# Tuning a minibinder against a redoxin, substitution by substitution

The target is a redoxin domain-containing protein from Bacillota: MMLKVGDKLPRFELNDQNENIVSSDQFEGKKLLLSWHPLGFTSVCTDQMRDLAKNYEEITAKGYVPLGFSVDTQPAKFVWANSIGIDYDEIKLLSDFNPFGAYAKELGIFSEDIGASERVNILVDENGVVTWIKVYEKSEYPDFDEVLANL

The starting design is a 75-residue minibinder: RLFPNVSREELVLHFVAENVAAARLAKGGPLTDDDVRAAREAGRELAARLGVDLSDVDVSDPELVERLRAFVDQF

Structure prediction before any mutation:
């Protein structure tokens, strides 16, 4: 069953692009922006992650921690982040590869048809409760002004 | 097997498709069929470094090449 507004976000513990463990416990008392995409290195996914970086100051000024997610492997996240100019001090890219798509499956946003996550932006409040969620078509470039309007 | 909850098709798709997409990004333009084949081999080599044996995948299979191109173009 898919994650919905009002749900408590399930705990995660995943490697980021630099092989550091990032868990939801590290952000207790903070709001989260979880930005999911299907496959790294692709055009829309790249623009989606660059929008997190471009808007980092506004996102954090509103009390949110921005995080990118996909089932891509940790080594892929490392190469991709460097290739597209993601500053590690700002944006962590988390790998849901091992166990494969396990967190995406727990959230109900894993697509068996493509073997990857759906494209989804999720806002979570300081109590770990989902306040906004939008599922996009796989080729749809998210309107980031809409995300910002809901922070 | 290192990733027991991942089907073989999913492993092939992700390791190979990721490398095709990465080659596309690095080139900044359309890939030739030879570029796609080279990226597939690089993906198979990456899989091997992570303990996933895809050595029996036919890198010359034109159906797989077209499926990978179509898959990557969705995103």
């Amino acid at each position: 069953m898919m994650l919905k507004v009002g749900d408590k976000l399930p705990r995660f513990e995943l490697n980021d692009q630099n092989e550091n463990i990032v868990s939801s416990d590290q952000f207790e008392g903070k709001k989260l922006l979880l930005s999911w995409h299907p496959l790294g290195f692709t055009s829309v996914c790249t623009d989606q992650m660059r929008d997190l970086a471009k808007n980092y100051e506004e996102i954090t000024a509103k009390g949110y921690v921005p995080l990118g997610f996909s089932v891509d492997t940790q080594p892929a996240k490392f190469v991709w982040a460097n290739s597209i100019g993601i500053d590690y001090d700002e944006i962590k890219l988390l790998s849901d590869f091992n166990p494969f798509g396990a967190y995406a499956k727990e959230l109900g946003i894993f697509s068996e048809d493509i073997g990857a996550s759906e494209r989804v932006n999720i806002l979570v409040d300081e109590n770990g409760v989902v306040t906004w969620i939008k599922v996009y078509e796989k080729s749809e470039y998210p309107d980031f002004d809409e995300v910002l309007a809901n922070l | 097997r290192l990733f027991p909850n991942v089907s073989r098709e999913e492993l092939v798709l992700h390791f190979v498709a990721e490398n095709v997409a990465a080659a596309r990004l690095a080139k900044g333009g359309p890939l030739t069929d030879d570029d796609v084949r080279a990226a597939r081999e690089a993906g198979r080599e990456l899989a091997a470094r992570l303990g996933v044996d895809l050595s029996d995948v036919d890198v010359s299979d034109p159906e797989l090449v077209e499926r990978l191109r179509a898959f990557v173009d969705q995103f």

The site is built mostly from target loops. The binder's N-terminal loop and first helix run past the target's Phe97, Phe100, acidic Glu112 and Asp72, and Phe41. Its C-terminal end lies against the target's Leu39 and Ile114 and the backbone near Cys45.

All structures and binding effects here are computed, not measured. Each design is compared with the baseline, the best design up to that point.

## V6A and E10Q

Binder Val6 and Glu10 both rest on the target's Phe100, with Glu10 close to the like-charged target Glu112. Is predicted binding worse or better with V6A and E10Q?

Far better, and both enter the baseline. Both new residues still touch Phe100, while Gln10 also reaches target Gly115 and hydrogen bonds to Glu112, including its backbone. Swapping an acid for an amide plausibly turns repulsion into attraction, though neither substitution is tested alone.

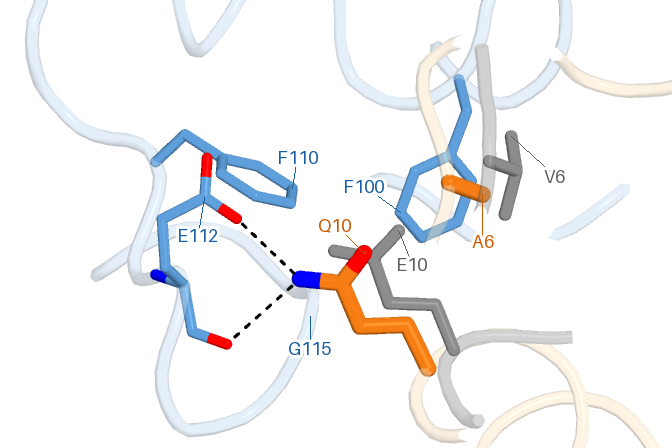
E10Q and V6A near target Phe100, Glu112 and Gly115, with old side chains gray, new ones orange and target residues blue. Each close-up shows one of several predicted models, with close polar atoms joined by dashes; a bond that most other predictions lack is treated as absent in the text.

## E18N, L25I and F75L

Binder Glu18 and Leu25 touch the target's Phe41, and binder Phe75 nestles among target Pro38, Leu39, Thr42, Ile114 and Lys138. If we introduce E18N, L25I and F75L, does predicted binding go down?

Yes, sharply. No reliable bound structure emerges, so there are no new contacts to read. Leucine may underfill the space around Phe75, but any of the three could be responsible.

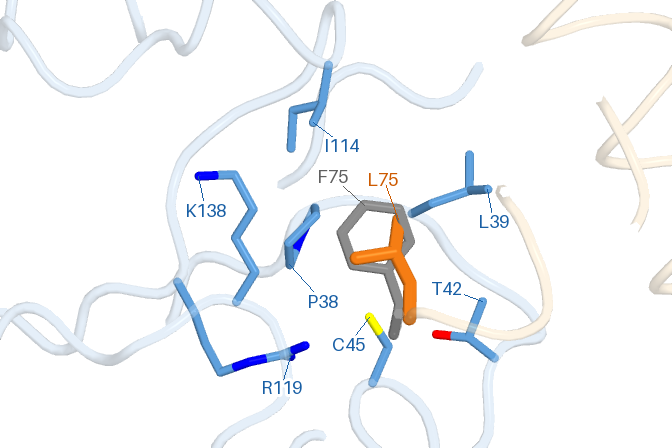
F75L among target Pro38, Leu39, Thr42 and Ile114.

## L50Y

Binder Leu50, in the second helix, has no consistent contact with the target. Would passing over L50Y mean missing a better binder?

No, it is predicted to bind about the same, and Leu50 stays. Tyrosine does reach the target's Thr73 and Pro75, but the extra contact brings no evident benefit.

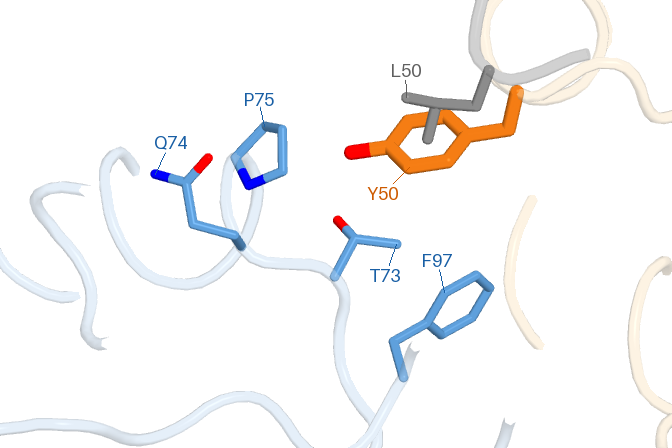
L50Y beside target Thr73, Pro75 and Phe97.

## F71Y

Binder Phe71, in the third helix, lies against the target's Leu39 and Ile114. Does F71Y weaken or strengthen predicted binding?

It strengthens it and joins the baseline. Tyr71 keeps that packing and adds a hydrogen bond to the backbone of Ile114, while binder Leu50 now touches target Thr73. The likely advantage is a hydroxyl that finds a polar partner without sacrificing the ring's hydrophobic contacts.

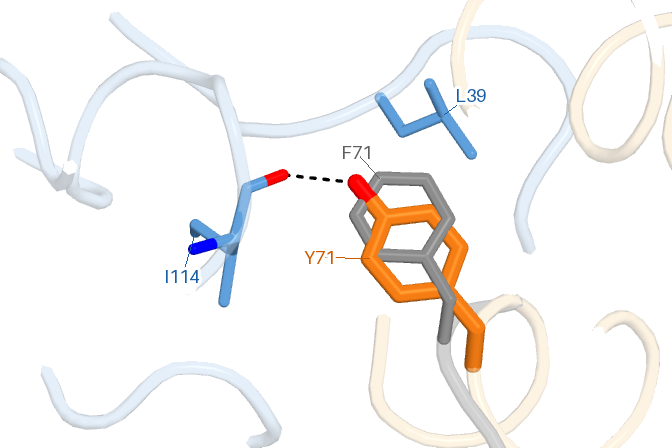
F71Y against target Leu39 and Ile114.

## F15L and F75Y

Binder Phe15 contacts the target's Thr73 and Phe97, and binder Phe75 fills its niche by target Leu39. Do F15L and F75Y lower predicted binding?

Yes, by a wide margin. Leu15 keeps Phe97 but loses Thr73, and Tyr75 holds its backbone hydrogen bonds but loses Leu39. Poorer packing at either position could account for the drop.

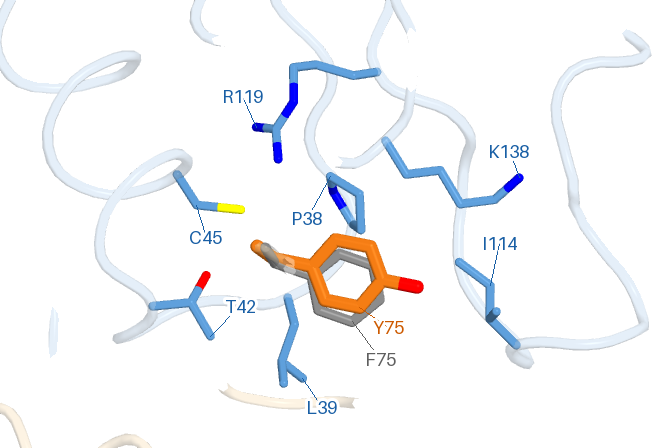
F75Y with target Pro38, Leu39, Thr42 and Ile114.

## R1I and F75L

Binder Arg1 makes no lasting target contact, while binder Phe75 sits between the target's Pro38, Leu39 and Ile114. Would skipping R1I with F75L cost us a better binder?

No, predicted binding falls steeply, and the complex cannot be modelled with confidence. Suspicion falls on losing the well-packed ring, although R1I is not ruled out.

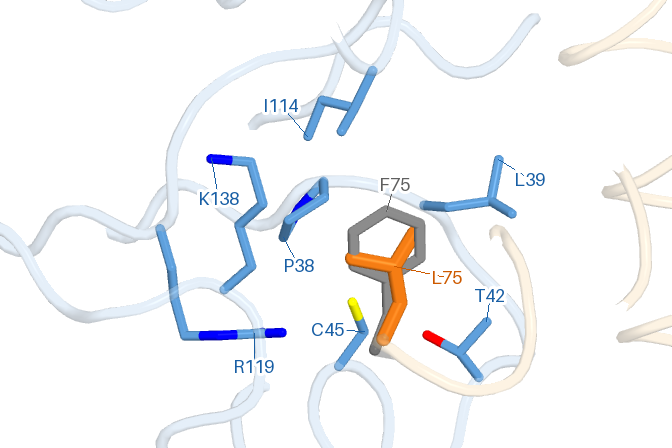
F75L near target Pro38, Leu39, Ile114 and Lys138.

## V12L

Binder Val12 is in the first helix and has no steady partner on the target. Is binding predicted to be worse or better with V12L?

Worse. Leu12 also stays off the target, and binder Leu50 loses its contact with target Thr73. The effect may be indirect, but the contacts do not really explain it.

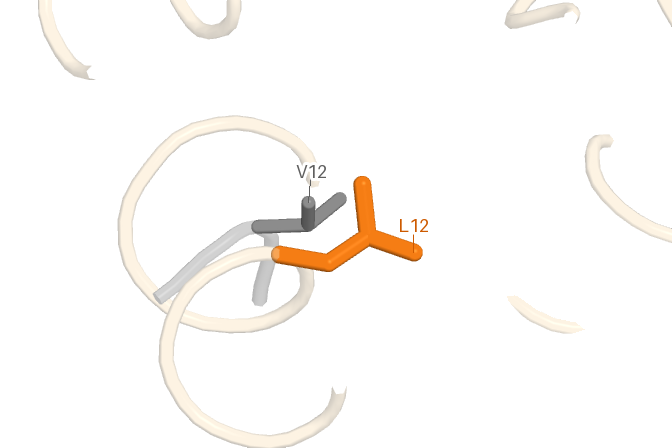
V12L, with no target residue close enough to draw.

## F15W and Q74F

Binder Phe15 leans on the target's Thr73 and Phe97, and binder Gln74 grazes target Ile114, Lys138 and Ser139. With F15W and Q74F, does predicted binding go down?

Yes, a long way, and the binder's placement becomes uncertain. Both substitutions add bulk, so crowding is possible, but there is no dependable structure to confirm it.

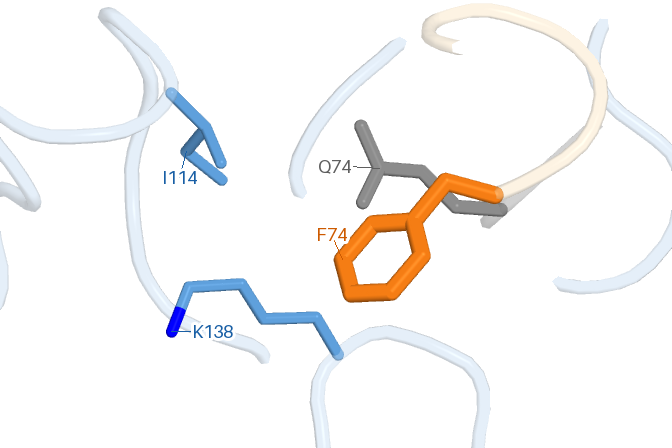
Q74F beside target Ile114 and Lys138.

## E18S, L25A and Y71F

Binder Glu18 touches the target's Leu39 and Phe41 near acidic Asp72. Binder Leu25 also meets Phe41, and Tyr71 hydrogen bonds to target Ile114. Would leaving out E18S, L25A and Y71F mean missing an improvement?

No, predicted binding is much poorer, with no trustworthy complex. Serine removes a like charge near Asp72, but the set also trims the side chains around Phe41 and removes the tyrosine hydroxyl, which probably costs more.

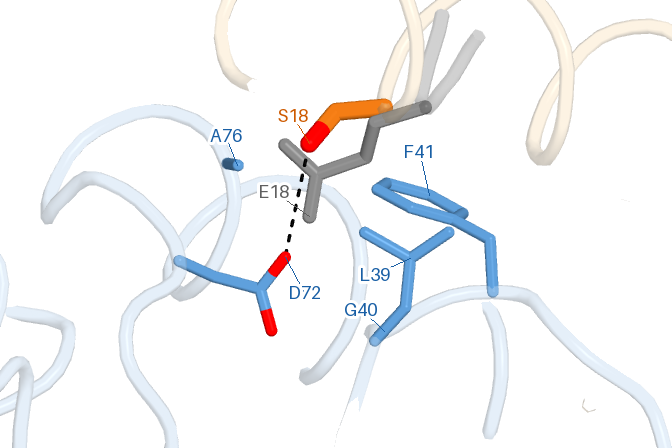
E18S near target Leu39, Phe41 and Asp72.

## L11R, H14V and L46Y

Binder Leu11 and Leu46 only brush the target's Phe97 and Pro75, respectively. Binder His14 contacts target Val71, Phe97 and Phe100 and hydrogen bonds to the Gly115 backbone. Do L11R, H14V and L46Y help or hurt predicted binding?

They hurt badly, leaving no credible docked structure. Valine's side chain cannot make that hydrogen bond, and arginine brings charge near a hydrophobic patch, but the causes cannot be separated.

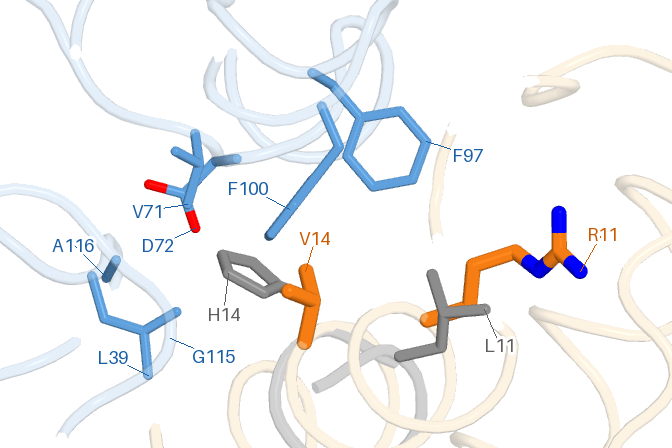
H14V and L11R near target Val71, Phe97, Phe100 and Gly115.

## L11I, L13F and Y71F

Binder Leu11 skims the target's Phe97 and Leu13 skims target Ile114, whose backbone bonds to binder Tyr71. If we make L11I, L13F and Y71F, does predicted binding decline?

Yes, severely, and no binding mode is convincing. Earlier baselines dock with Phe71, so the missing hydroxyl is unlikely to be the whole story. The reshaped first helix may contribute.

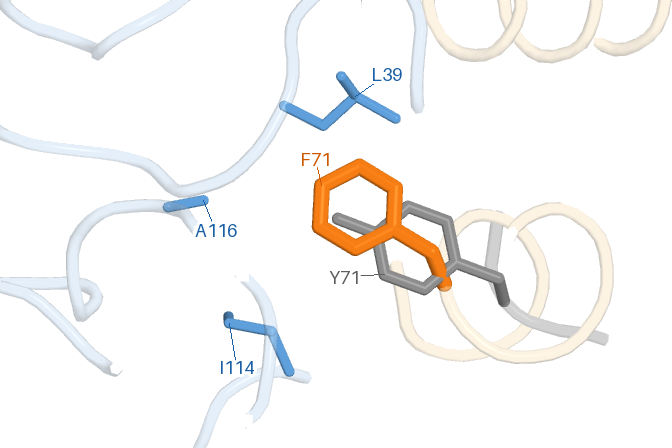
Y71F beside target Leu39, Ile114 and Ala116.

## N5I and L25M

Binder Asn5 lightly touches the target's Phe100 and Lys105, and binder Leu25 rests on target Phe41. Would discarding N5I with L25M lose us a better binder?

No, predicted binding is far weaker. Ile5 has no steady contact, while Met25 extends to target Trp80 and Ile84. Further along the helix, binder Gln10 leaves target Phe100 and His14 loses its bond to target Gly115, suggesting that the helix shifts.

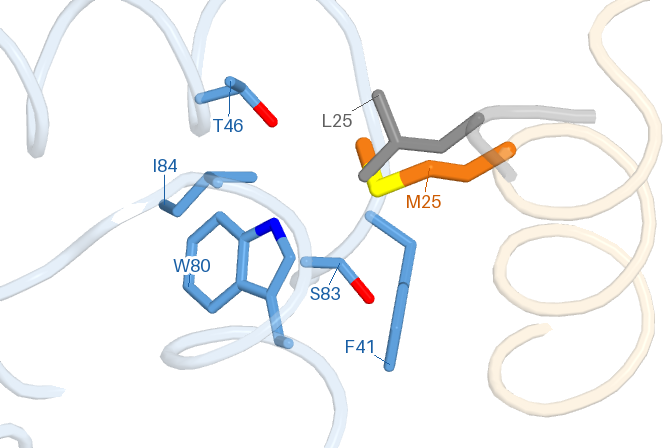
L25M with target Phe41, Trp80 and Ile84.

## L25F

Binder Leu25 has the target's Phe41 as its partner. Is predicted binding worse or better with L25F?

Worse. Phe25 keeps Phe41 and adds target Ser83 and Ile84, but binder Gln10 and His14 lose their hydrogen bonds to the backbone of target Glu112 and Gly115. The ring seems to gain local contact at the expense of the rest of the helix.

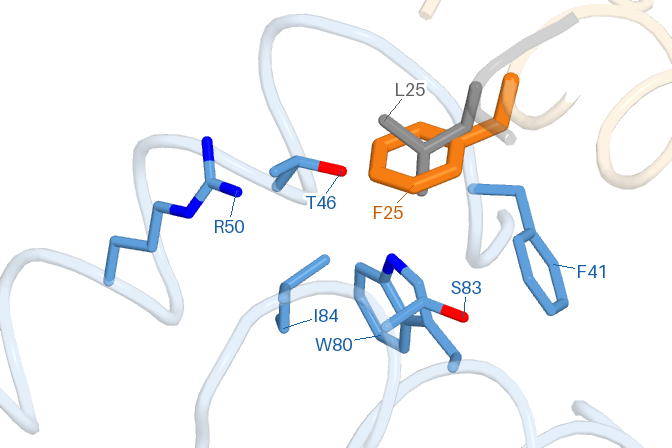
L25F against target Phe41, Ser83 and Ile84.

## V12L, L46T and L50Y

Binder Val12 stays off the target, Leu46 grazes the target's Pro75, and Leu50 touches target Thr73. Do V12L, L46T and L50Y together reduce predicted binding?

No, it goes up, and all three enter the baseline. Tyr50 spans target Thr73 and Phe97, while Leu12 and Thr46 make no steady contact. Binder Phe3 gains target Phe100, as Gln10 loses it and His14 leaves Phe97.

Alone, V12L was unfavorable and L50Y was neutral on an earlier baseline. Perhaps the smaller Thr46 makes room for them, though it is never tested by itself.

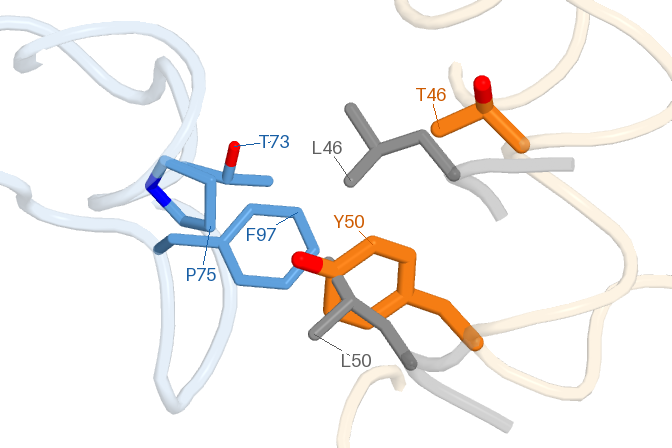
L50Y and L46T near target Thr73, Pro75 and Phe97.

## L25F on the updated baseline

Binder Leu25 still sits against the target's Phe41. Would omitting L25F in this setting mean missing a better binder?

No, predicted binding drops heavily. Phe25 again reaches target Ser83 and Ile84, while binder Glu18 leaves target Leu39 and Phe41 and hydrogen bonds to target Thr73. Once more, the ring appears to disturb how the helix sits.

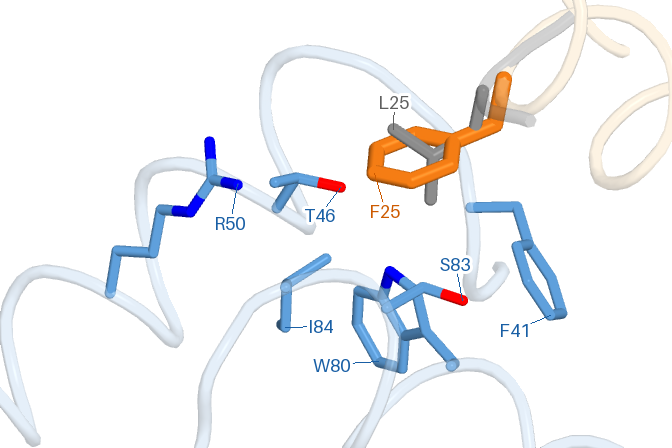
L25F near target Phe41, Trp80, Ser83 and Ile84.

## N5E, A6Q and F75Q

Binder Asn5 brushes the target's Lys105, Ala6 touches target Phe100, and Phe75 occupies its niche. Is predicted binding weaker or stronger with N5E, A6Q and F75Q?

Much weaker. Glu5 and Gln6 keep the same partners, but Gln75 loses target Leu39, Ile114 and Lys138, along with a hydrogen bond to target Arg119. Its other backbone bonds persist, which points to lost ring packing as the likeliest cause.

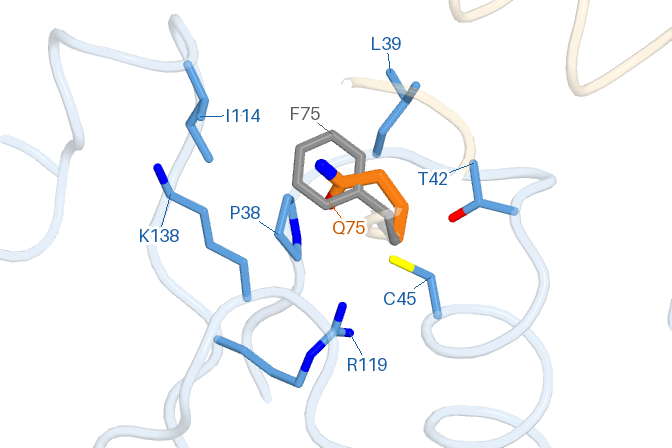
F75Q among target Pro38, Leu39, Thr42 and Ile114.

## L25F and R40L

Binder Leu25 contacts the target's Phe41, while binder Arg40, in the second helix, has no regular target partner. Does predicted binding fall with L25F and R40L?

Yes, greatly. Leu40 stays off the target, Phe25 again adds target Ser83 and Ile84, and binder Glu18 again trades target Leu39 for Thr73. The resemblance to L25F alone suggests that the ring is enough to explain it.

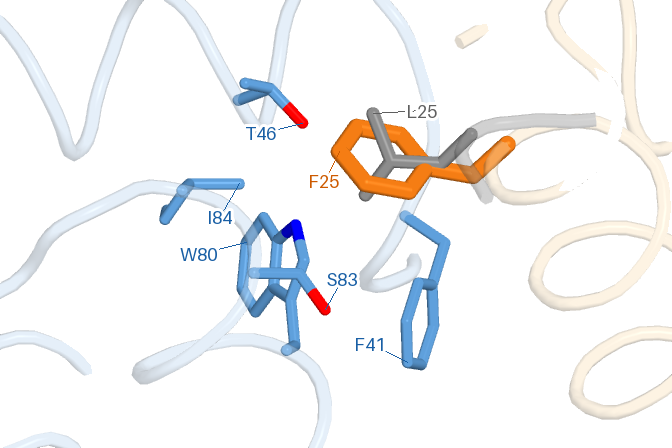
L25F beside target Phe41, Ser83 and Ile84.

## L25I

Binder Leu25 lies on the target's Phe41, and isoleucine is its isomer. Would setting L25I aside mean overlooking a better binder?

No, predicted binding is far lower. Ile25 still touches Phe41, so the contacts offer no explanation. Isoleucine branches closer to the backbone and favors helices less, so shape may matter here as well as size.

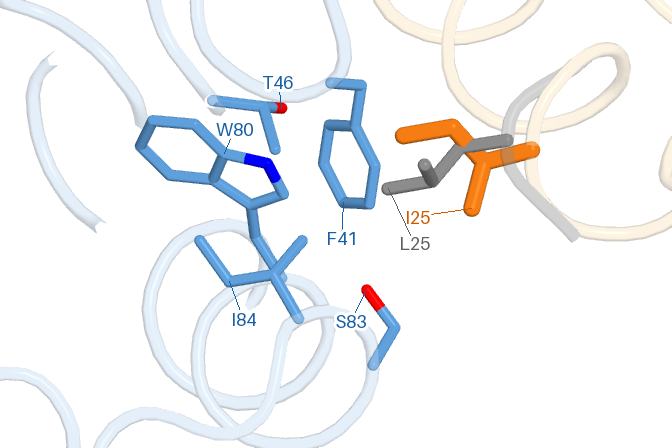
L25I beside target Phe41, Trp80 and Ile84.

## The best design overall

The best design carries V6A, E10Q, V12L, L46T, L50Y and F71Y. It has a confidently modelled interface and is predicted to bind far better than the start.

Its sequence is: RLFPNASREQLLLHFVAENVAAARLAKGGPLTDDDVRAAREAGRETAARYGVDLSDVDVSDPELVERLRAYVDQF

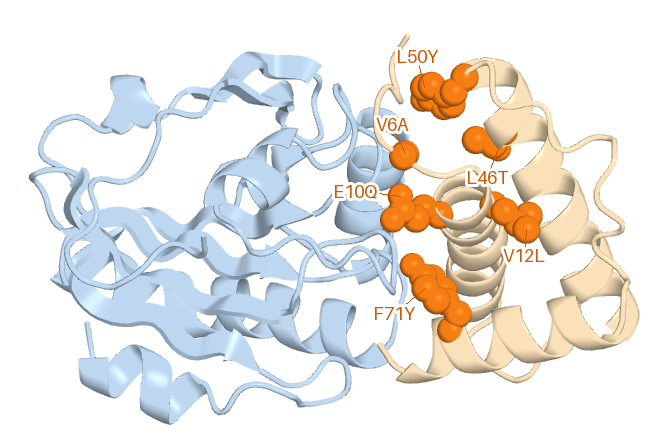
The final complex, with the target pale blue, the binder pale orange and side chains that differ from the start as orange spheres.

## What this target wants

The predictions favor hydrophobic packing supported by well-placed hydrogen bonds. At the binder's C-terminus, Phe75 fills the niche by target Pro38, Leu39 and Ile114, while its backbone bonds to target Val44 and Cys45. Tyrosine suits binder position 71, where it both packs on and bonds to Ile114.

Binder Phe3, Ala6, His14 and Phe15 cover the target's Phe97 and Phe100 patch. Tyr50 joins them, with a predicted gain seen only alongside Leu12 and Thr46. Near target Glu112, the favored designs carry neutral glutamine at binder position 10 in place of an acid.

Against target Phe41, the predictions favor keeping binder Glu18, Ala21, Ala22 and Leu25. They argue against phenylalanine or isoleucine at 25, and every design that replaces Phe75 fares much worse, though always with other substitutions present. Above all, they disfavor added bulk that wins local contacts while unsettling the rest of the interface.